# A Nanobody Against Methylated-DNA-Protein-Cysteine Methyltransferase

The target, a methylated-DNA-protein-cysteine methyltransferase from Neptunomonas (possibly a single domain of it), had the sequence: MPINNNTVSYDEAIWTAVGYIPKGKVATYGQIAAIAGFPRTARAVGRALSKLPEDTQIPWFRVINAKGEISFPIDSDRYDIQKQHLEEELIIVRNGKVDLKSYRWEI

The starting nanobody had the sequence: QVQLVESGGGLVQAGGSLRLSCAASGITVSEVTMAWYRQDPGKQRALVARINTDGVTTYDDSVKGRFTISRDNAKNTVHLQMNSLKPEDTAVYYCNAIDLKKNKAYWGQGTQVTVSS

This is the structural model for those sequences.
């Protein structure tokens, strides 16, 4: 079979892992990479999430960086959208940061 | 196609009042988060007031008690009542909508508010 679907399987593993983040919790890009079976690929998590359709049911907004920060520029629409999603789940966002001690998903 | 059209800006003396309006088409104002932002020359846009789909409002500290955001669902319009205006309130004001189901943001063209001393 000449078809190589590794990229699709990788993306689907990432999306599945993100889908498991409980409402009201966040996970880091590195956490998602590890759960999906691909540690050290945290940058690739961002790429996989960027492929989601705009009306996705996958909770991409629950993924933040290792410092607890929203990764989008603070003056961007995507930052505002992610911040509002988190606030609707009663997650406190201050100056683009979420307190990981309080909100990080612990597996 | 979504369109937000602001009106009601202008020149007013300090202590006066203005009422900004944002007429929406292509979205229903009760189904999205609506907000007013201000922008000073050379600066990033800053949130002034927000009203979410549950009717919960948020205000910047500098306008709290002076400005009121409200929604008129029958007219599909959002307002900003601006009382006790100060020269520091001078800015371009933008209507904003965020649709969390579609993960989209929409912006109006802006309306100038100028408060003279």
């Amino acid at each position: 079979m000449p078809i190589n679907n590794n990229t699709v399987s990788y993306d689907e593993a990432i999306w599945t892992a993100v889908g498991y983040i409980p409402k009201g919790k966040v996970a880091t890009y590195g956490q998602i990479a590890a759960i999906a079976g691909f540690p050290r690929t945290a940058r690739a998590v961002g790429r996989a999430l960027s492929k989601l359709p705009e009306d996705t049911q996958i909770p991409w907004f629950r993924v933040i960086n290792a410092k607890g920060e929203i990764s989008f520029p603070i003056d961007s629409d995507r930052y505002d959208i992610q911040k509002q999603h988190l606030e609707e789940e009663l997650i406190i966002v201050r100056n683009g940061k979420v307190d990981l001690k309080s909100y990080r998903w612990e597996i | 196609q979504v369109q937000l059209v602001e009106s009601g800006g202008g020149l007013v003396q300090a202590g006066g009042s203005l009422r900004l309006s944002c007429a929406a088409s292509g979205i229903t104002v009760s189904e999205v988060t609506m907000a007013w932002y201000r922008q000073d020359p050379g600066k990033q846009r800053a949130l002034v007031a927000r009203i979410n789909t549950d009717g919960v409002t948020t205000y910047d500290d500098s306008v709290k008690g002076r400005f009121t955001i409200s929604r008129d669902n029958a007219k599909n319009t959002v307002h900003l009542q601006m009382n006790s205006l100060k020269p520091e309130d001078t800015a371009v004001y933008y209507c904003n909508a965020i649709d969390l189901k579609k993960n989209k943001a929409y912006w109006g063209q802006g309306t100038q508010v100028t408060v003279s001393s």

Numbering runs sequentially along each chain, not by an antibody scheme. The site on the target comprised the helical residues Trp60, Asp77, Arg78, Asp80, Ile81, Gln84, His85 and Glu88, and the loop residues Glu54, Asp55, Ile74 and Asp75. All structures and binding changes here were computed, not measured.

## CDR1 and CDR3 on the helical face

In round 1, T33F/I98P gave a much lower predicted affinity than the starting design. The binder's Thr33, in CDR1, had hydrogen-bonded to target Gln84, while Ile98, in CDR3, had rested against target Asp80, Ile81 and Gln84. Phenylalanine cannot make that hydrogen bond and proline constrains the backbone, so either could have been responsible. The variant could not be placed reliably on the target.

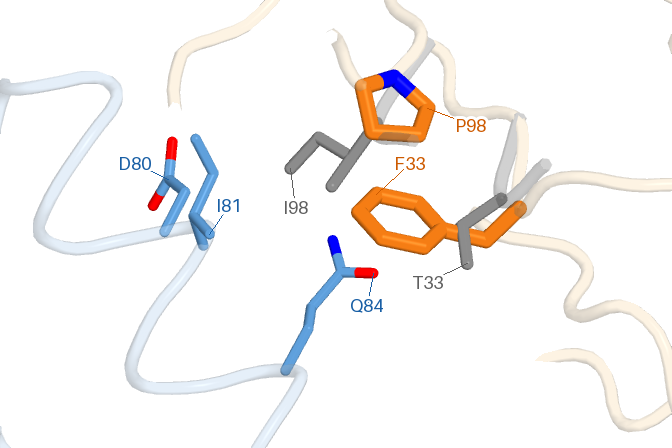
T33F/I98P overlaid on the earlier pose, with old side chains gray, new ones orange, and target Asp80, Ile81 and Gln84 blue. These views use one predicted model apiece and draw its polar contacts as dashes; a bond that most other predictions lack is treated as absent in the text.

Round 2, K101N/N103L, seemed to hurt predicted binding badly. In CDR3, Lys101 had only grazed the target, but Asn103 had lain against target Trp60 and Ile81, hydrogen-bonding to His85 and the Glu54 backbone. Leucine is similar in size but lacks the amide, which may explain why no dependable pose emerged.

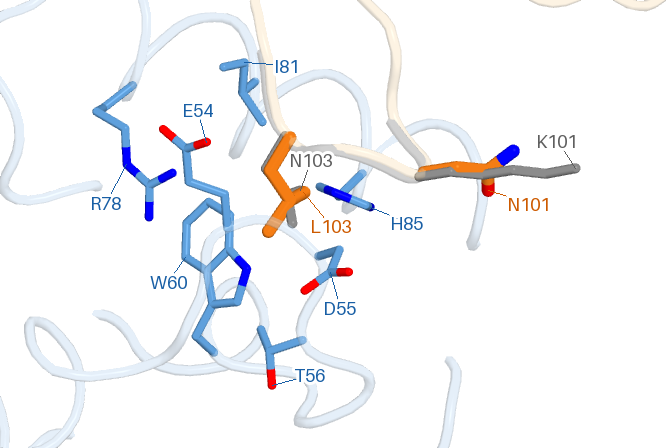
K101N/N103L overlaid on the earlier pose, near target Glu54, Trp60 and His85.

The binder bearing K102R/K104G, in round 3, fell far short of the starting design in the model and had no clear pose. Its Lys102 had merely brushed target Glu54 and Asp55, whereas Lys104 had formed a salt bridge with Glu54. Glycine removed that charge and probably loosened CDR3.

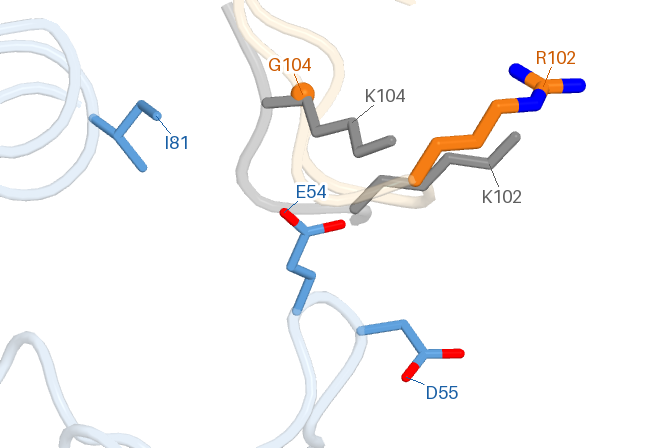
K102R/K104G overlaid on the earlier pose, near target Glu54 and Asp55.

In round 4, N103S/A105S strongly disfavored predicted binding, leaving the complex uncertain. Serine may be too short to span the partners of the binder's Asn103. The other mutation put a hydroxyl where Ala105, also in CDR3, had touched target Asp77.

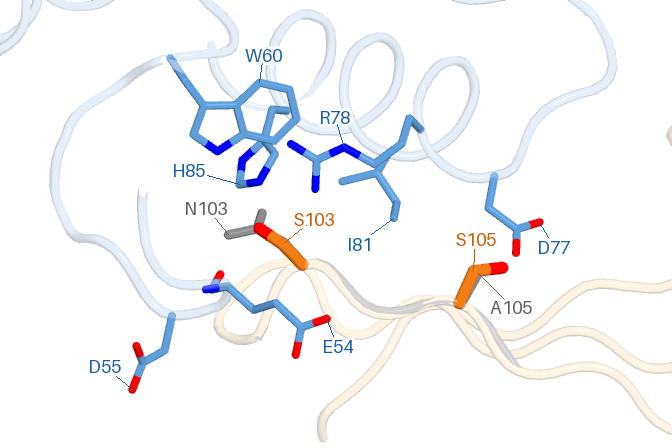
N103S/A105S overlaid on the earlier pose, near target Trp60, Asp77 and His85.

Round 5, I98V/N103L, lowered the modelled affinity sharply, again without a reliable pose. Valine trimmed only a carbon from the binder's Ile98, so suspicion fell on the leucine shared with round 2, although it was not tested alone.

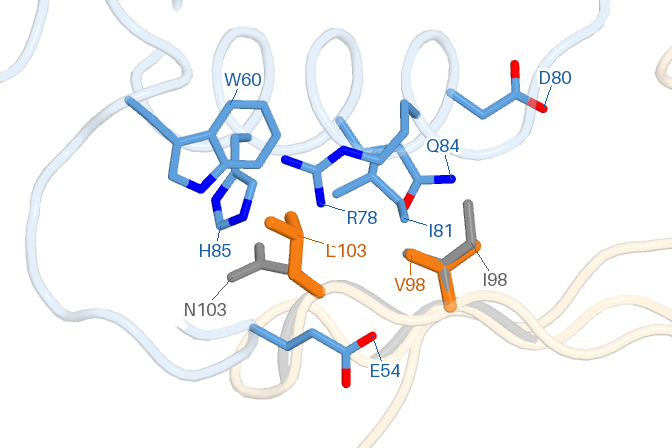
I98V/N103L overlaid on the earlier pose, near target Trp60, Ile81 and His85.

## CDR2 and the contacts around Gln84

Round 6, V56I/T57A, seemed not to matter for predicted binding. Neither CDR2 position touched the target consistently before or after, and the starting design was kept.

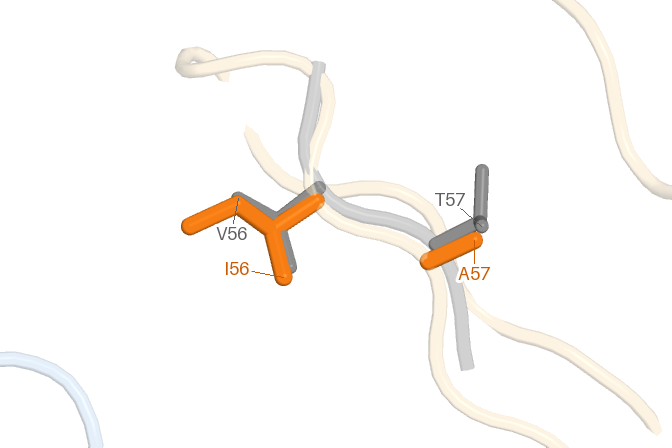
V56I/T57A, with no target residue near enough to draw.

In round 7, the binder bearing I98P/A105T was predicted to underperform the starting design by a wide margin. Its Pro98 only skimmed target Gln84, and Thr105 met target Ile81 and Gln84 instead of Asp77. The binder's Tyr37 and Asn96 gained hydrogen bonds to Gln84, but Thr33 lost its hold there and the Lys104 salt bridge broke. The new contacts apparently did not repay the losses.

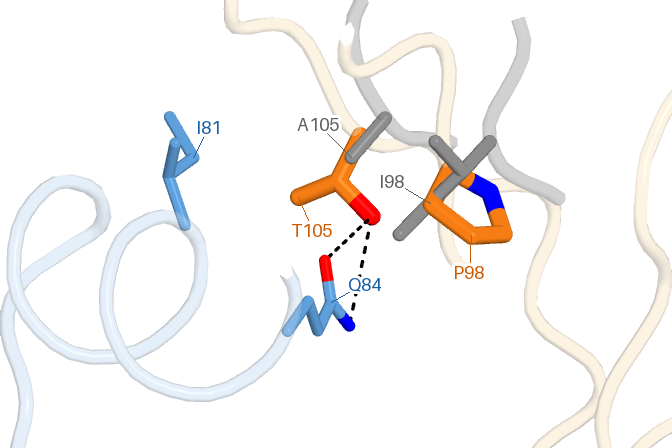
I98P/A105T near target Ile81 and Gln84, with the old binder overlaid on the new pose.

In round 8, T33S/K104R favored predicted binding and was carried forward as the best design so far. The binder's Ser33 kept the hydrogen bond to target Gln84, while Arg104 kept the salt bridge to target Glu54 and also lay against that residue, as its long, flat-ended side chain allows. In CDR2, Arg50 and Asn52 gained hydrogen bonds to Gln84, though Arg50 lost a salt bridge to target Glu87. Neither mutation could be credited separately.

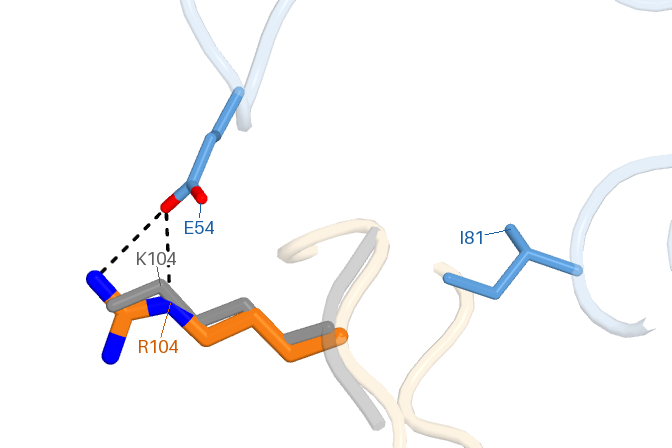
K104R beside target Glu54 and Ile81.

Round 9, S33F/N52Y, gave a far lower predicted affinity than the best design so far, and no trustworthy pose. The binder's Ser33 and Asn52 had both hydrogen-bonded to target Gln84, and aromatic rings probably crowded this polar patch.

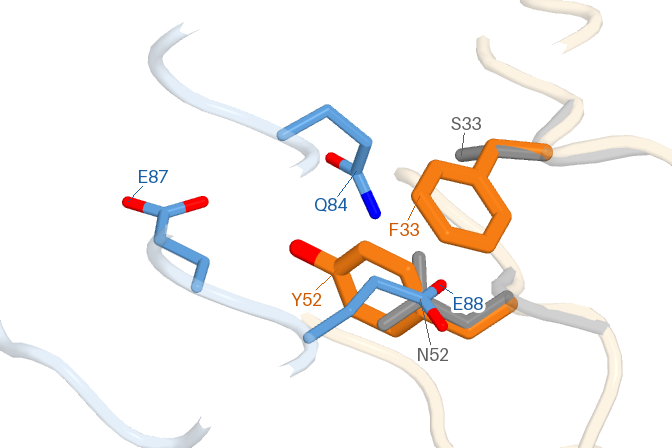
S33F/N52Y overlaid on the earlier pose, near target Gln84, Glu87 and Glu88.

## CDR3 around Trp60 and His85

Round 10, N103D/A105I, seemed to hurt predicted binding. The binder's Asp103 stayed against target Trp60 and Ile81 and hydrogen-bonded to Trp60 and His85, but lost the bond to the Glu54 backbone, plausibly because a carboxylate has no hydrogen to donate. Ile105 still touched target Asp77, yet the binder's framework Trp107 lost its hydrogen bond to that residue.

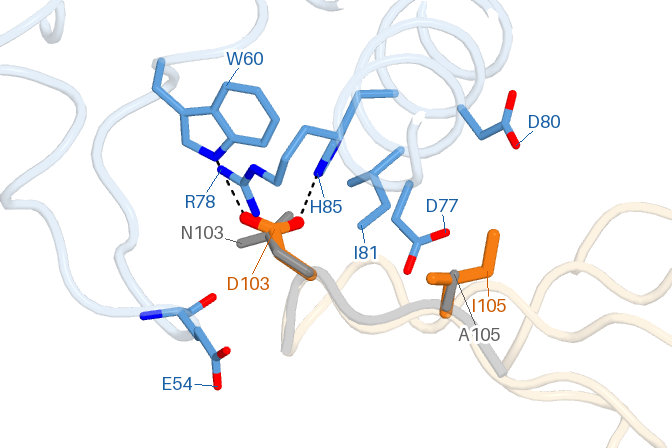
N103D/A105I near target Glu54, Trp60, Asp77 and His85.

The binder bearing N52V/N103F, in round 11, badly underperformed the best design so far in the model and found no settled pose. Both mutations replaced hydrogen-bonding amides with hydrocarbon, one facing target Gln84 and the other target His85.

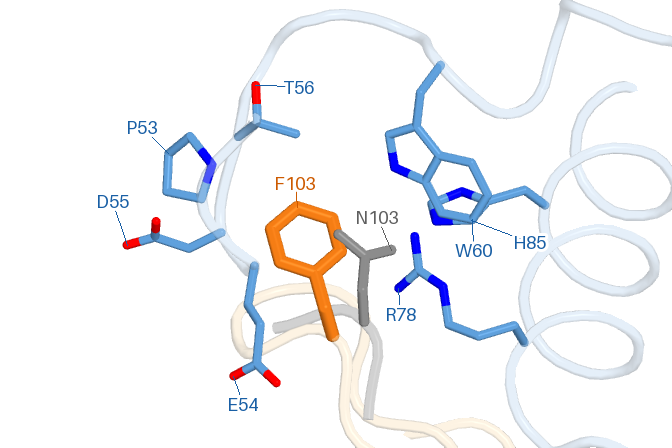
N103F overlaid on the earlier pose, near target Glu54, Trp60 and His85.

In round 12, L100A/N103V heavily disfavored predicted binding, and the pose was unresolved. Leu100, in CDR3, had covered target Gln84, His85 and Glu88, with a backbone hydrogen bond to His85. Alanine offered much less surface, while valine removed the binder's amide at 103.

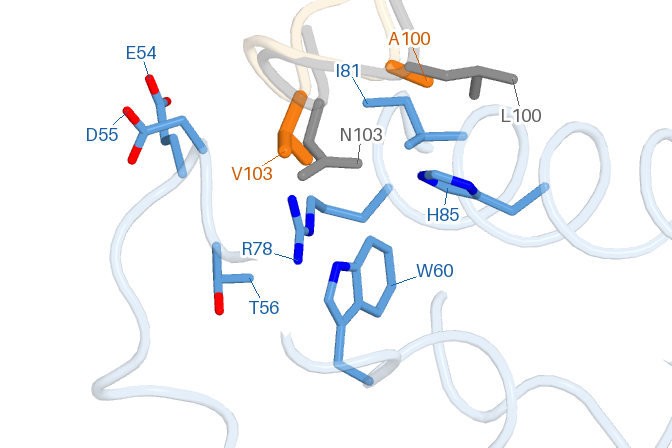
L100A/N103V overlaid on the earlier pose, near target Trp60, Ile81 and His85.

Round 13, T53I/L100S, reduced the computed affinity greatly and yielded no firm pose. Thr53, in CDR2, had hardly reached target Glu88, so the small, polar replacement for the binder's Leu100 was the likelier cause.

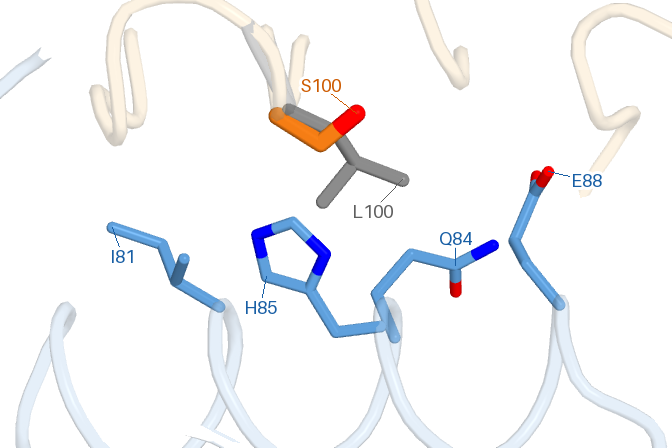
L100S overlaid on the earlier pose, near target Gln84, His85 and Glu88.

Round 14, L100F/K102L, seemed very harmful to predicted binding, with no credible pose. Phenylalanine kept the binder's position 100 hydrophobic, so shape may have mattered too. However, the simultaneous loss of a positive charge near target Glu54 and Asp55 clouded that reading.

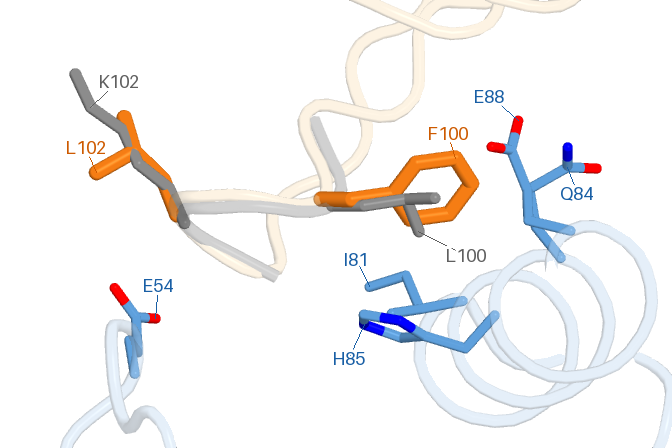
L100F/K102L overlaid on the earlier pose, near target Glu54, Gln84 and His85.

In round 15, the binder bearing R50W/L100G was predicted to trail the best design so far by a long way, and could not be positioned with confidence. Tryptophan replaced the binder's Arg50, a hydrogen-bond partner of target Gln84, and glycine removed the Leu100 side chain entirely.

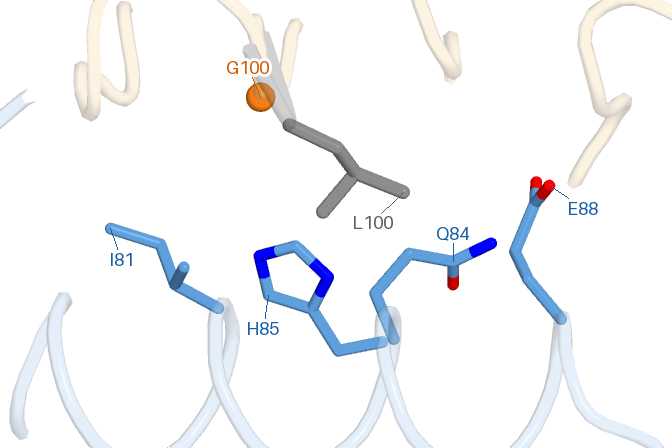
L100G overlaid on the earlier pose, near target Gln84, His85 and Glu88.

In round 16, I98Y/N103Q disfavored predicted binding. The pose shifted, with the binder's Tyr98 hydrogen-bonding to target His85, and Gln103 to target Trp60 and the Thr56 backbone. The binder's Ser33 and Tyr37 gained hydrogen bonds to target Glu88 and Glu87, respectively, while Arg50 lost its bond to Gln84. The longer side chains apparently could not fit the original arrangement.

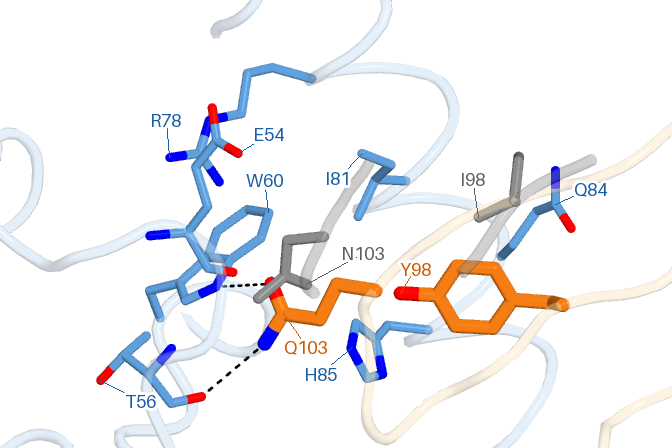
I98Y/N103Q near target Thr56, Trp60, Gln84 and His85.

## The acidic rim

Round 17, T53I/K102E, gave a much weaker predicted affinity and an indeterminate pose. Both binder positions had been peripheral, so their contacts did not explain this. Glutamate may have been repelled by target Glu54 and Asp55, but T53I, shared with round 13, could also have been costly.

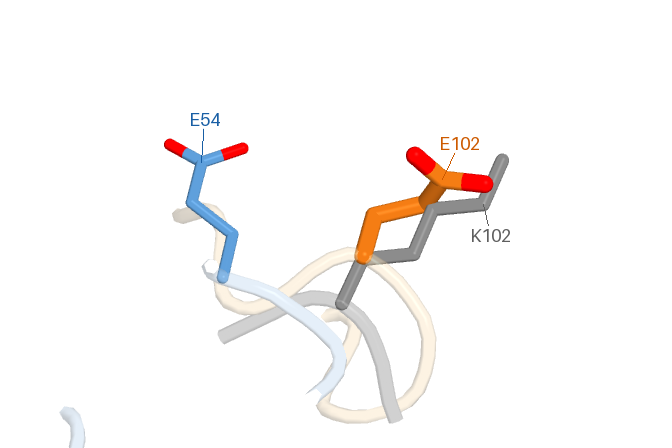
K102E overlaid on the earlier pose, near target Glu54.

Round 18, L100K/A105H, seemed to damage predicted binding severely, and no convincing pose was found. Lysine replaced the binder's branched, nonpolar contact with target His85, and histidine added bulk beside target Asp77. Nearby acidic residues evidently did not suffice to make these mutations welcome.

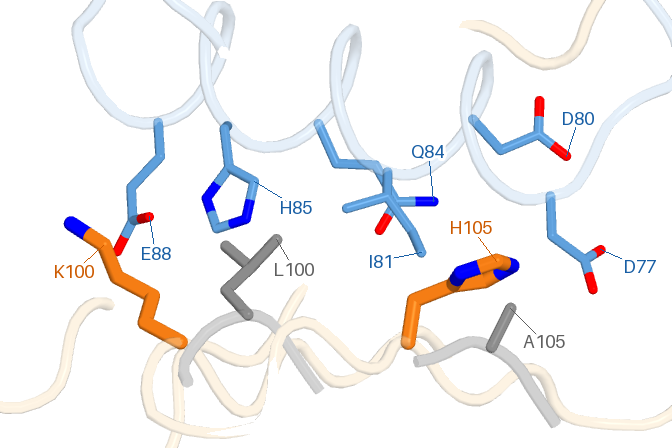
L100K/A105H near target Asp77, His85 and Glu88.

In round 19, the binder bearing S33N/K102R was predicted to outperform the best design so far, and replaced it. Its Asn33 hydrogen-bonded to both Gln84 and Glu88 of the target, a reach suited to an amide. The binder's Leu100 gained contact with target Ile81, while Arg50 and Asn52 lost their hydrogen bonds to Gln84. Arg102 remained at the fringe of target Glu54 and Asp55. The contacts pointed to Asn33, without isolating it. Arginine's tolerance here also suggested that K104G had been the liability in round 3.

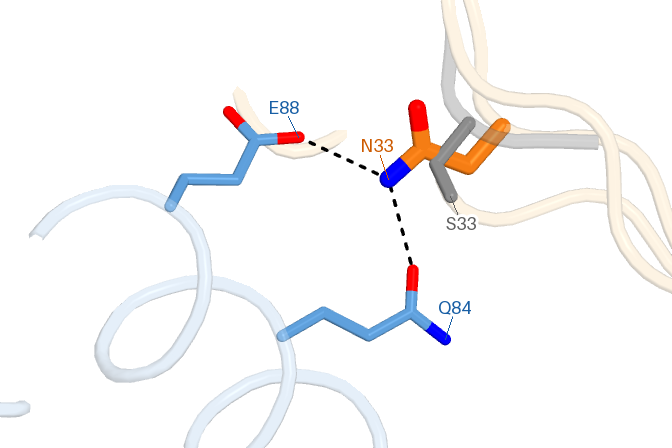
S33N beside target Gln84 and Glu88.

## The interface as a whole

The best design overall differed from the start by T33N/K102R/K104R. It had a confidently modelled interface and far better predicted binding than the starting nanobody.

Its sequence was: QVQLVESGGGLVQAGGSLRLSCAASGITVSEVNMAWYRQDPGKQRALVARINTDGVTTYDDSVKGRFTISRDNAKNTVHLQMNSLKPEDTAVYYCNAIDLKRNRAYWGQGTQVTVSS

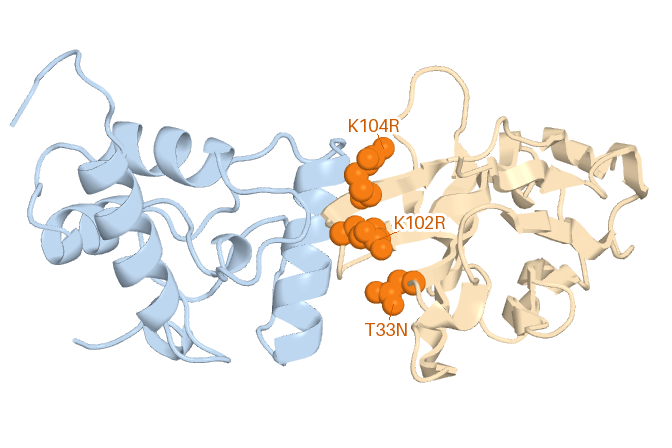
The final complex, with the target pale blue, the binder pale orange, and side chains that differ from the start as orange spheres.

Because mutations came in pairs, preferences at single positions remain inferences. The predictions favored keeping the binder's CDR3 core: aliphatic Ile98 and Leu100 over target Ile81, Gln84 and His85, and Asn103 beside target Trp60, linking His85 to the Glu54 backbone. Every variant that replaced one of these three scored worse.

Around that core, the predictions favored a compact polar residue at binder position 33, best of all asparagine, facing target Gln84 and Glu88. They also favored positive charges at 102 and 104, with arginine in the best design, near target Glu54. A small Ala105 beside target Asp77 was preferred, and the framework residues Trp107 and Gln44 hydrogen-bonded to target Asp77 and Asp75. The changes to avoid, by these predictions, were aromatic rings at binder positions 33, 50 and 52, proline at 98, larger side chains at 105, and any loss of positive charge facing the target's acidic loop.